# A helical minibinder against an IclR-type HTH protein

The starting design was a 64-residue minibinder that laid its second helix against an HTH iclR-type domain-containing protein from Gammaproteobacteria. All structures and binding effects described here were computed, not measured.

Target sequence: MGKRRLAWQFLCLCHAREHDFSAEQVAQAVGMNSENARIFLALLNKAGRLERVWQGRGALSHRYRLLDASPLPLFKRKQPRKQPLVHQRIWNSVRILRMFTVAEVAATARASEITTRRYLRALERSRLLRVVNREEGRVLYRLNLDSGTEPPQVKPGGVYVPSRQQLYPYREEL

Starting design: MSLEEMYRIVQRILRRVLRLIGRYERMQRRRGSPRTARIIHELTFIELALEFILQLIEQAIRAQ

The predicted pose of the binder on its target:
Amino acid sequence: MGKRRLAWQFLCLCHAREHDFSAEQVAQAVGMNSENARIFLALLNKAGRLERVWQGRGALSHRYRLLDASPLPLFKRKQPRKQPLVHQRIWNSVRILRMFTVAEVAATARASEITTRRYLRALERSRLLRVVNREEGRVLYRLNLDSGTEPPQVKPGGVYVPSRQQLYPYREEL
Amino acid sequence: MSLEEMYRIVQRILRRVLRLIGRYERMQRRRGSPRTARIIHELTFIELALEFILQLIEQAIRAQ
Repeated sequence: MGKRRLAWQFLCLCHAREHDFSAEQVAQAVGMNSENARIFLALLNKAGRLERVWQGRGALSHRYRLLDASPLPLFKRKQPRKQPLVHQRIWNSVRILRMFTVAEVAATARASEITTRRYLRALERSRLLRVVNREEGRVLYRLNLDSGTEPPQVKPGGVYVPSRQQLYPYREEL
Repeated sequence: MSLEEMYRIVQRILRRVLRLIGRYERMQRRRGSPRTARIIHELTFIELALEFILQLIEQAIRAQ
């Protein structure tokens, strides 16, 4: 987690407790450089999110209060997707290839083999794919159910297929 | 060291800080001074930092 996101979490706690803070205190609480904390607070102050409750002089830092704990638009990090974009690329490749290895799908989808292997195994455990052949660590899969363009979603205990509004449990869950 | 052990350690430290704050708050009510008020404010920051650490540990436990 980035230091500015930790700093923001700390400021929100201060807001909930109605407690003011200085850049030095923020730096100490989240383990960031004091100058970086000053820059971050200056940005928040310029954005109108802080109120200066005491003006610093010399060695004494300014003290601020957070006015509004609502989410900041300055953080460009997207919320984690419920379905990663890479799963869409893998699913598209699976539908095109219809019979494939992990390496073939990973190359076609431009995805890592690790991510591809995990997703294909989840689909196979839910019987959306089946294994046609296993030879010396190479698995050949076949698409068993073509549910359309929307990728199946990995869930606890199985794979949800949105087009059918149905969860296909992992076979070990039965 | 497990996350649960870390949580318990931080809780023990927090309790000690809260007791210390209570002693200084009683002192401030009996005979107030700017120095005592400053000490309370600094200890309250330490309390807040410990609560933040507990929140982070709780989040990590839930993510397991």

At one end of the interface, binder H41 and T44 rested against the target's loop residue H19, with H41 also hydrogen-bonded to target D20. In the middle, binder F45 lay on target F10 and Q25, binder L48 met target L13, C14, R17 and H19, and binder E51 formed a salt bridge with R17. Farther along, binder F52 covered target L6, Q9, F10 and V30, while binder L56 leaned on L6. Each mutant was made from, and compared with, the best design so far.

## The rim near target A29 and the binder's C-terminal end

The predicted outcome of Q11E+A49I was a gain in binding. Binder position 11, on the first helix, had no lasting target contact before or after. A49 had grazed target F10, whereas the larger isoleucine grazed A29. The binder shifted, and its H41 lost the hydrogen bond to target D20. These contacts did not explain the gain, and both mutations were carried forward.

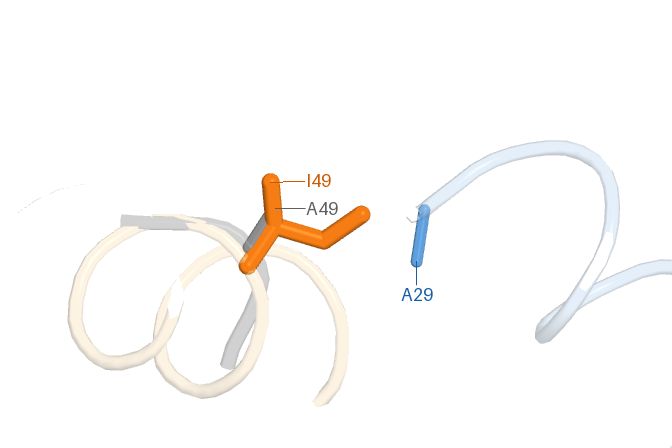
A49I beside target A29, with the old binder laid onto the new pose, the old side chain gray, the new one orange and the target's residues blue. In every panel, a dashed line is a polar contact in that particular model; only those that persist from model to model count as bonds in the text.

When I53R was tried, modelled binding held steady. The isoleucine had made no persistent contact, while the arginine hydrogen-bonded to the backbone of target A29. That bond may only have repaid the cost of ordering a flexible side chain, and the mutant was not kept.

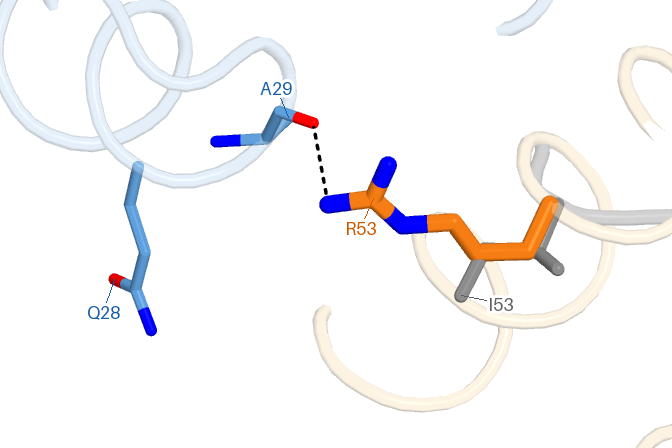
I53R with target Q28 and A29.

Incorporating R62S+A63V left predicted affinity about the same. Neither binder position engaged the target steadily in either form, and the loss of contact between binder L56 and target L6 had no evident cost. The best design so far was unchanged.

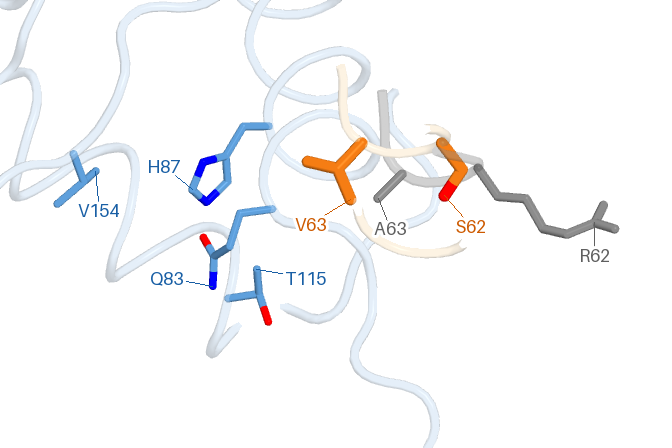
R62S+A63V with target Q83, H87, T115 and V154.

L56H+Q59T made computed binding far weaker. Binder L56 had rested on target L6, and Q59 had brushed target Q9; the mutant could not be placed reliably. A polar histidine may have suited the nonpolar L6 poorly, although its effect was not separated from that of the threonine.

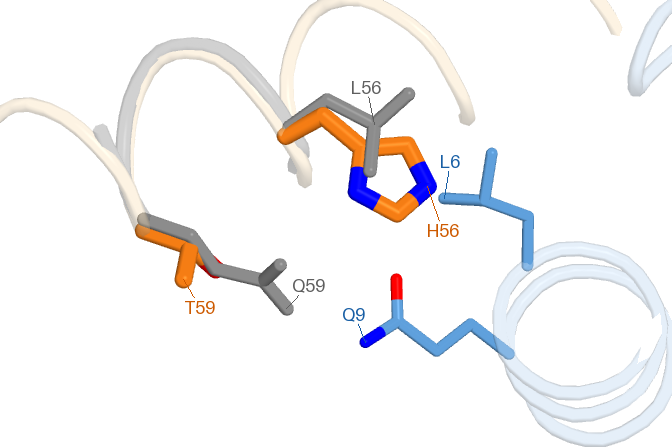
L56H+Q59T with target L6 and Q9, the mutant laid onto the earlier design's pose.

## The central face, from target F10 to the H19 loop

The E51F change badly hurt predicted binding. Phenylalanine could not replace the glutamate's salt bridge to target R17, and no convincing complex emerged. Despite the nearby target L13, this position appeared to need charge more than hydrophobic bulk.

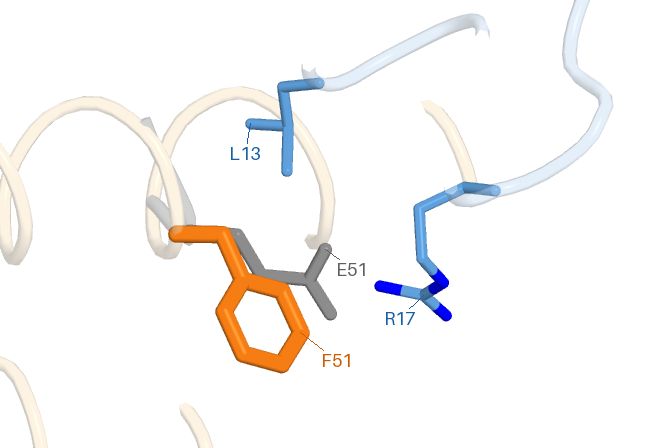
E51F with target L13 and R17.

Compared with the best design so far, the binder carrying F45G showed a large gain in predicted affinity. The phenylalanine had pressed against target F10, Q25 and Q28, whereas glycine only skimmed H19 and Q25. As the binder repositioned, its H41 regained the bond to target D20 and added a backbone hydrogen bond to H19. Binder I49 settled onto target F10, while L56 left target L6. The bulky ring had probably propped the helix away from a better fit, so that removing it outweighed glycine's usual cost to helix stability. F45G was carried forward.

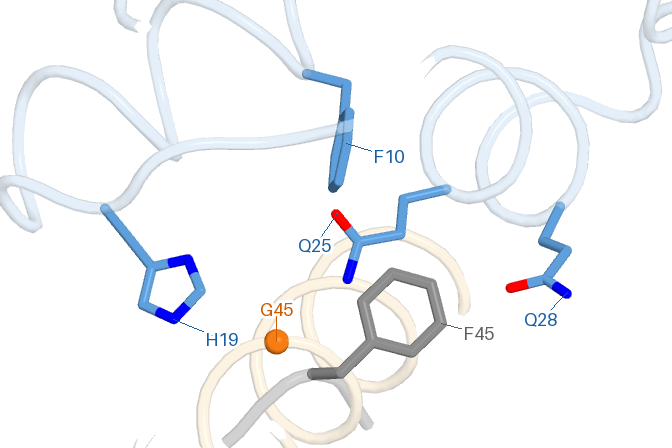
F45G with target F10, H19, Q25 and Q28.

The computed outcome of G45Q+E47N was a large loss of binding. Binder G45 had lain close to target H19 and Q25, and E47 had formed a salt bridge with target R17; the mutant had no dependable binding mode. Refilling the space at position 45 plausibly obstructed the helix, though a charge was removed at the same time.

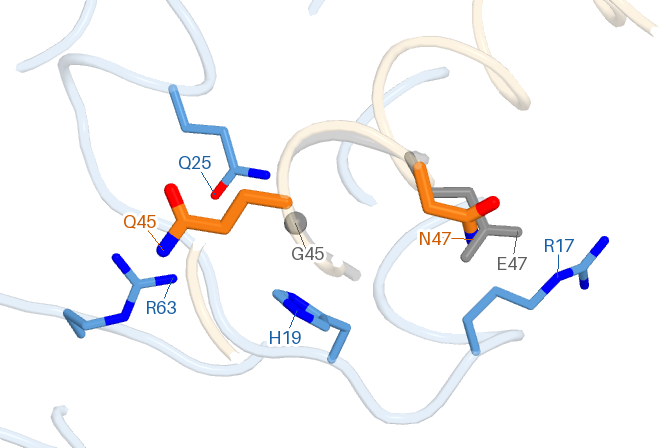
G45Q+E47N with target R17, H19, Q25 and R63.

When F52D was tried, modelled binding dropped steeply. The ring had spanned target L6, Q9, F10, L13, A29 and V30, and without it the binder's placement became uncertain. A short, charged aspartate presumably could neither cover this largely nonpolar patch nor shed its water cheaply.

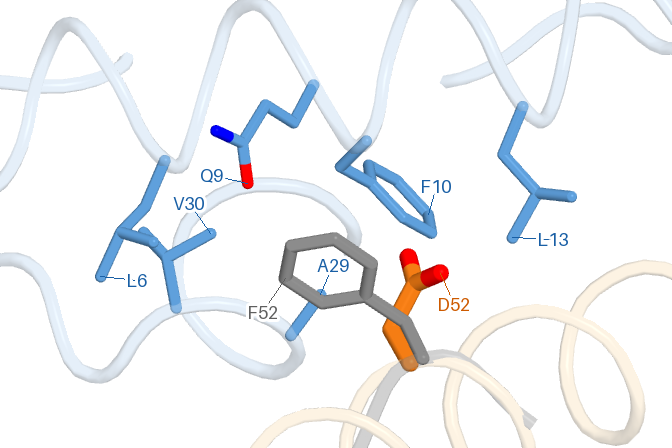
F52D with target L6, Q9, F10, L13, A29 and V30, the mutant laid onto the earlier design's pose.

Incorporating I49L+F52Y greatly reduced predicted affinity. Binder I49 had fitted against target F10, Q25, Q28 and A29, beside the patch under binder F52, and the mutant gave no credible arrangement. Leucine branches differently and tyrosine adds a hydroxyl; either might have spoiled a close fit.

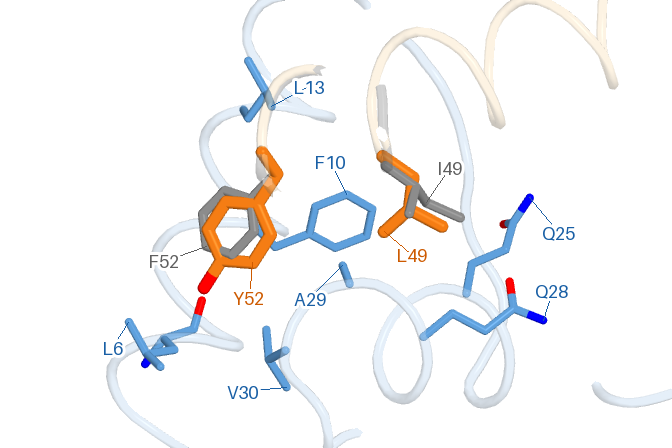
I49L+F52Y with target L6, F10, L13, Q25, Q28, A29 and V30, the mutant laid onto the earlier design's pose.

H41A made modelled binding much weaker. The histidine had lain against target H19, bonded to it through the backbone, and hydrogen-bonded to D20. Alanine retained the backbone yet yielded no well-defined complex, suggesting that the side chain helped anchor the helix to this loop.

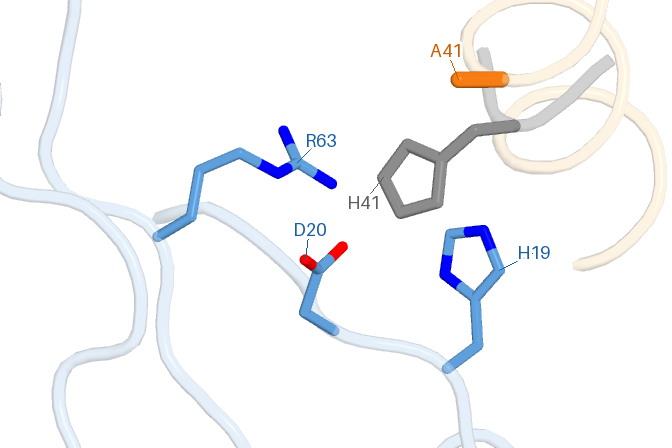
H41A with target H19, D20 and R63.

## Target R17 and the neighboring hydrophobic patch

The E51H+F52M change hurt computed binding severely. The binder shifted, and H51 lay against target G157, L167 and P169 instead of pairing with R17. Methionine kept most of the phenylalanine's partners but lost target L13, while binder L56 returned to target L6. The new contacts apparently could not make up for the salt bridge, the ring or both.

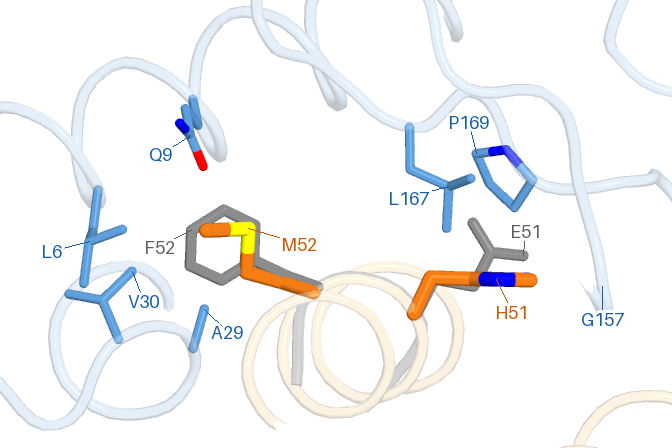
E51H+F52M with target L6, Q9, A29, V30, G157, L167 and P169, the old binder laid onto the new pose.

Relative to the best design so far, the binder carrying E47K+R62H showed no real change in predicted affinity. Lysine replaced a salt bridge to target R17 with a nearby like charge, and binder L48 lost contact with target C14; position 62 remained unengaged. The mutant was not kept, but it suggested that the E47 bridge was dispensable, making G45Q the likelier cause of the loss with G45Q+E47N.

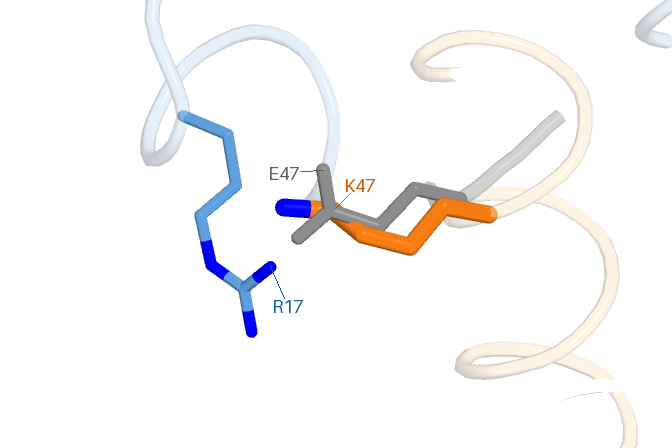
E47K with target R17.

The predicted outcome of E47D+E51N was a heavy loss of binding. Both glutamates had paired with target R17. The shorter D47 made no sustained contact, and the neutral N51 only brushed target L13 and R17. Since position 47 had tolerated charge reversal, losing E51 probably mattered more.

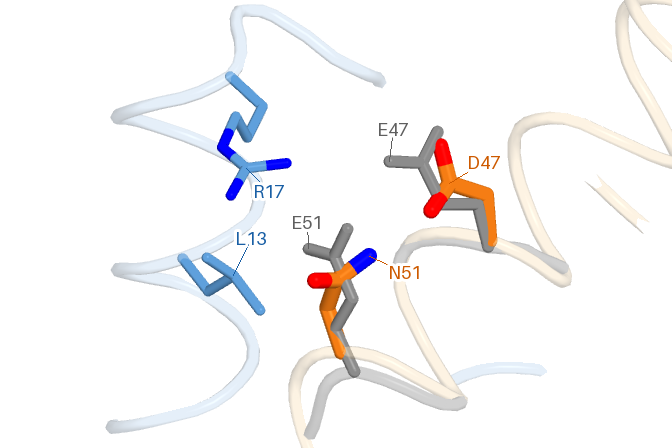
E47D+E51N with target L13 and R17.

When F52I+Q64H was tried, modelled binding fell sharply. No trustworthy placement was found. The binder's terminal Q64 had held no steady contact, so the likelier cause was the removal of F52 from its broad patch, where a smaller, branched side chain seemed insufficient despite being hydrophobic.

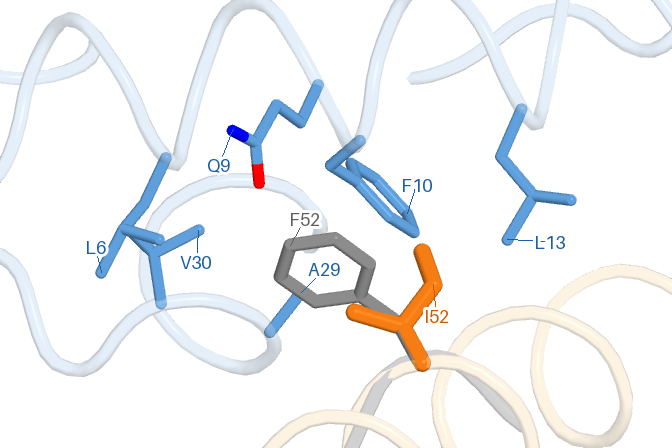
F52I with target L6, Q9, F10, L13, A29 and V30, the mutant laid onto the earlier design's pose.

## The margins of the interface

Incorporating I53R+Q55R boosted predicted affinity. Binder I53 had only skimmed target Q28 and A29, whereas R53 lay firmly against A29. Position 55, previously without a steady partner, now brushed target L13. Arginine's long aliphatic stem may have extended the packing while leaving its charge in water. I53R alone had been neutral in an earlier background, so neither mutation could take sole credit. Both were carried forward.

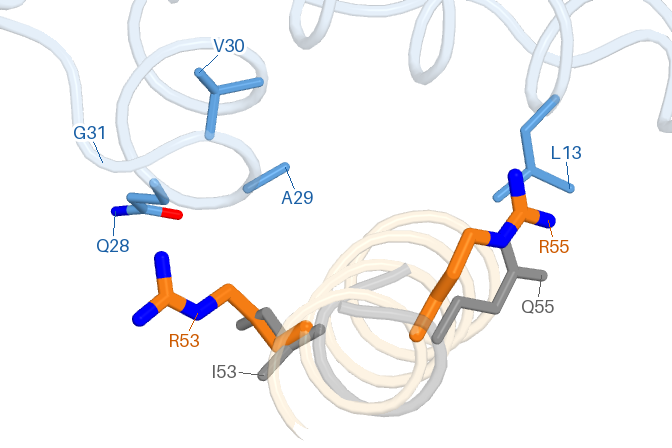
I53R+Q55R with target L13, Q28, A29, V30 and G31.

R53I+L56M made computed binding weaker. Binder position 53 reverted to glancing contact with target Q28 and A29, while methionine sat on target L6, as leucine had in the best design so far. This was consistent with a useful role for R53, although the methionine may have contributed.

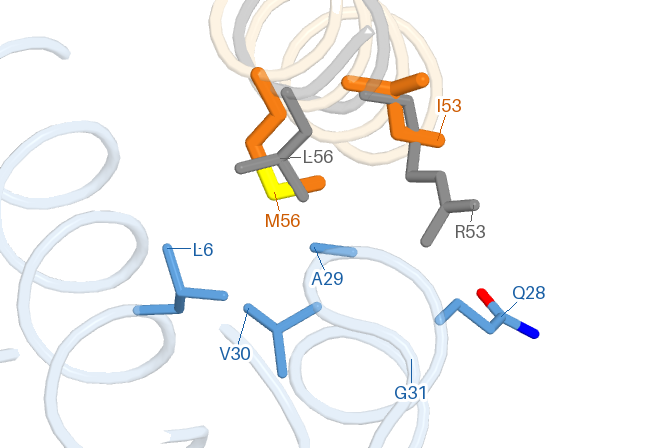
R53I+L56M with target L6, Q28, A29, V30 and G31.

The H41S+E51D change hurt predicted binding. Serine kept the backbone bond to target H19 and made another hydrogen bond to it, but lost the histidine's packing and its bond to target D20. Aspartate merely grazed target L13, apparently too short to pair with R17 despite its charge. Either loss could have accounted for the decline.

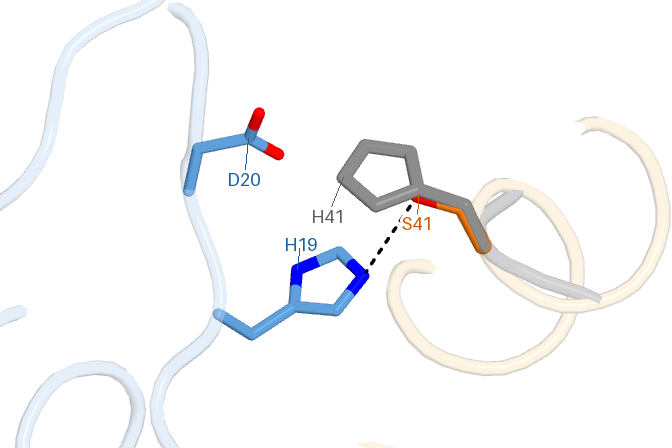
H41S with target H19 and D20, the old binder laid onto the new pose.

## The interface as a whole

The best design overall carried Q11E+F45G+A49I+I53R+Q55R and was predicted to bind far better than the start, with a confidently modelled interface.

Final design: MSLEEMYRIVERILRRVLRLIGRYERMQRRRGSPRTARIIHELTGIELILEFRLRLIEQAIRAQ

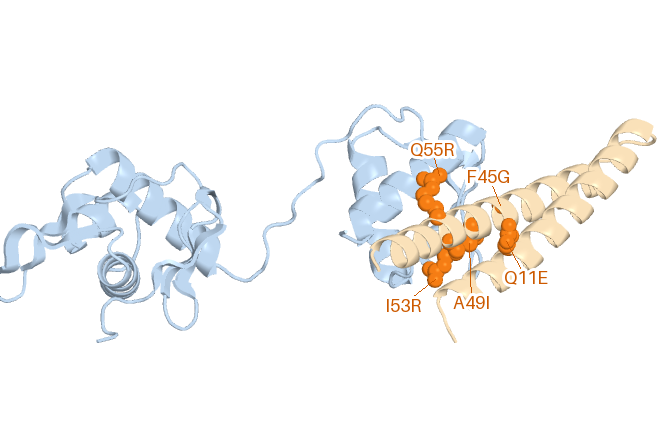
The final complex, with the target pale blue, the binder pale orange and side chains that differ from the start as orange spheres.

The predictions favored a helix with histidine at binder position 41 for the target's H19–D20 loop, glutamate at 51 to reach target R17, and phenylalanine at 52 over the hydrophobic patch around target F10. Binder T44, L48, I49 and L56 supplied the surrounding packing, although T44 and L48 were never varied. Glycine was preferred at 45, apparently to let the helix seat closely, and the arginine pair at 53 and 55 helped at the rim. Positions 47, 62 and 63 appeared more tolerant. The predictions argued against bulk at 45, a small side chain at 41, a shorter or uncharged one at 51, and replacing the phenyl ring at 52.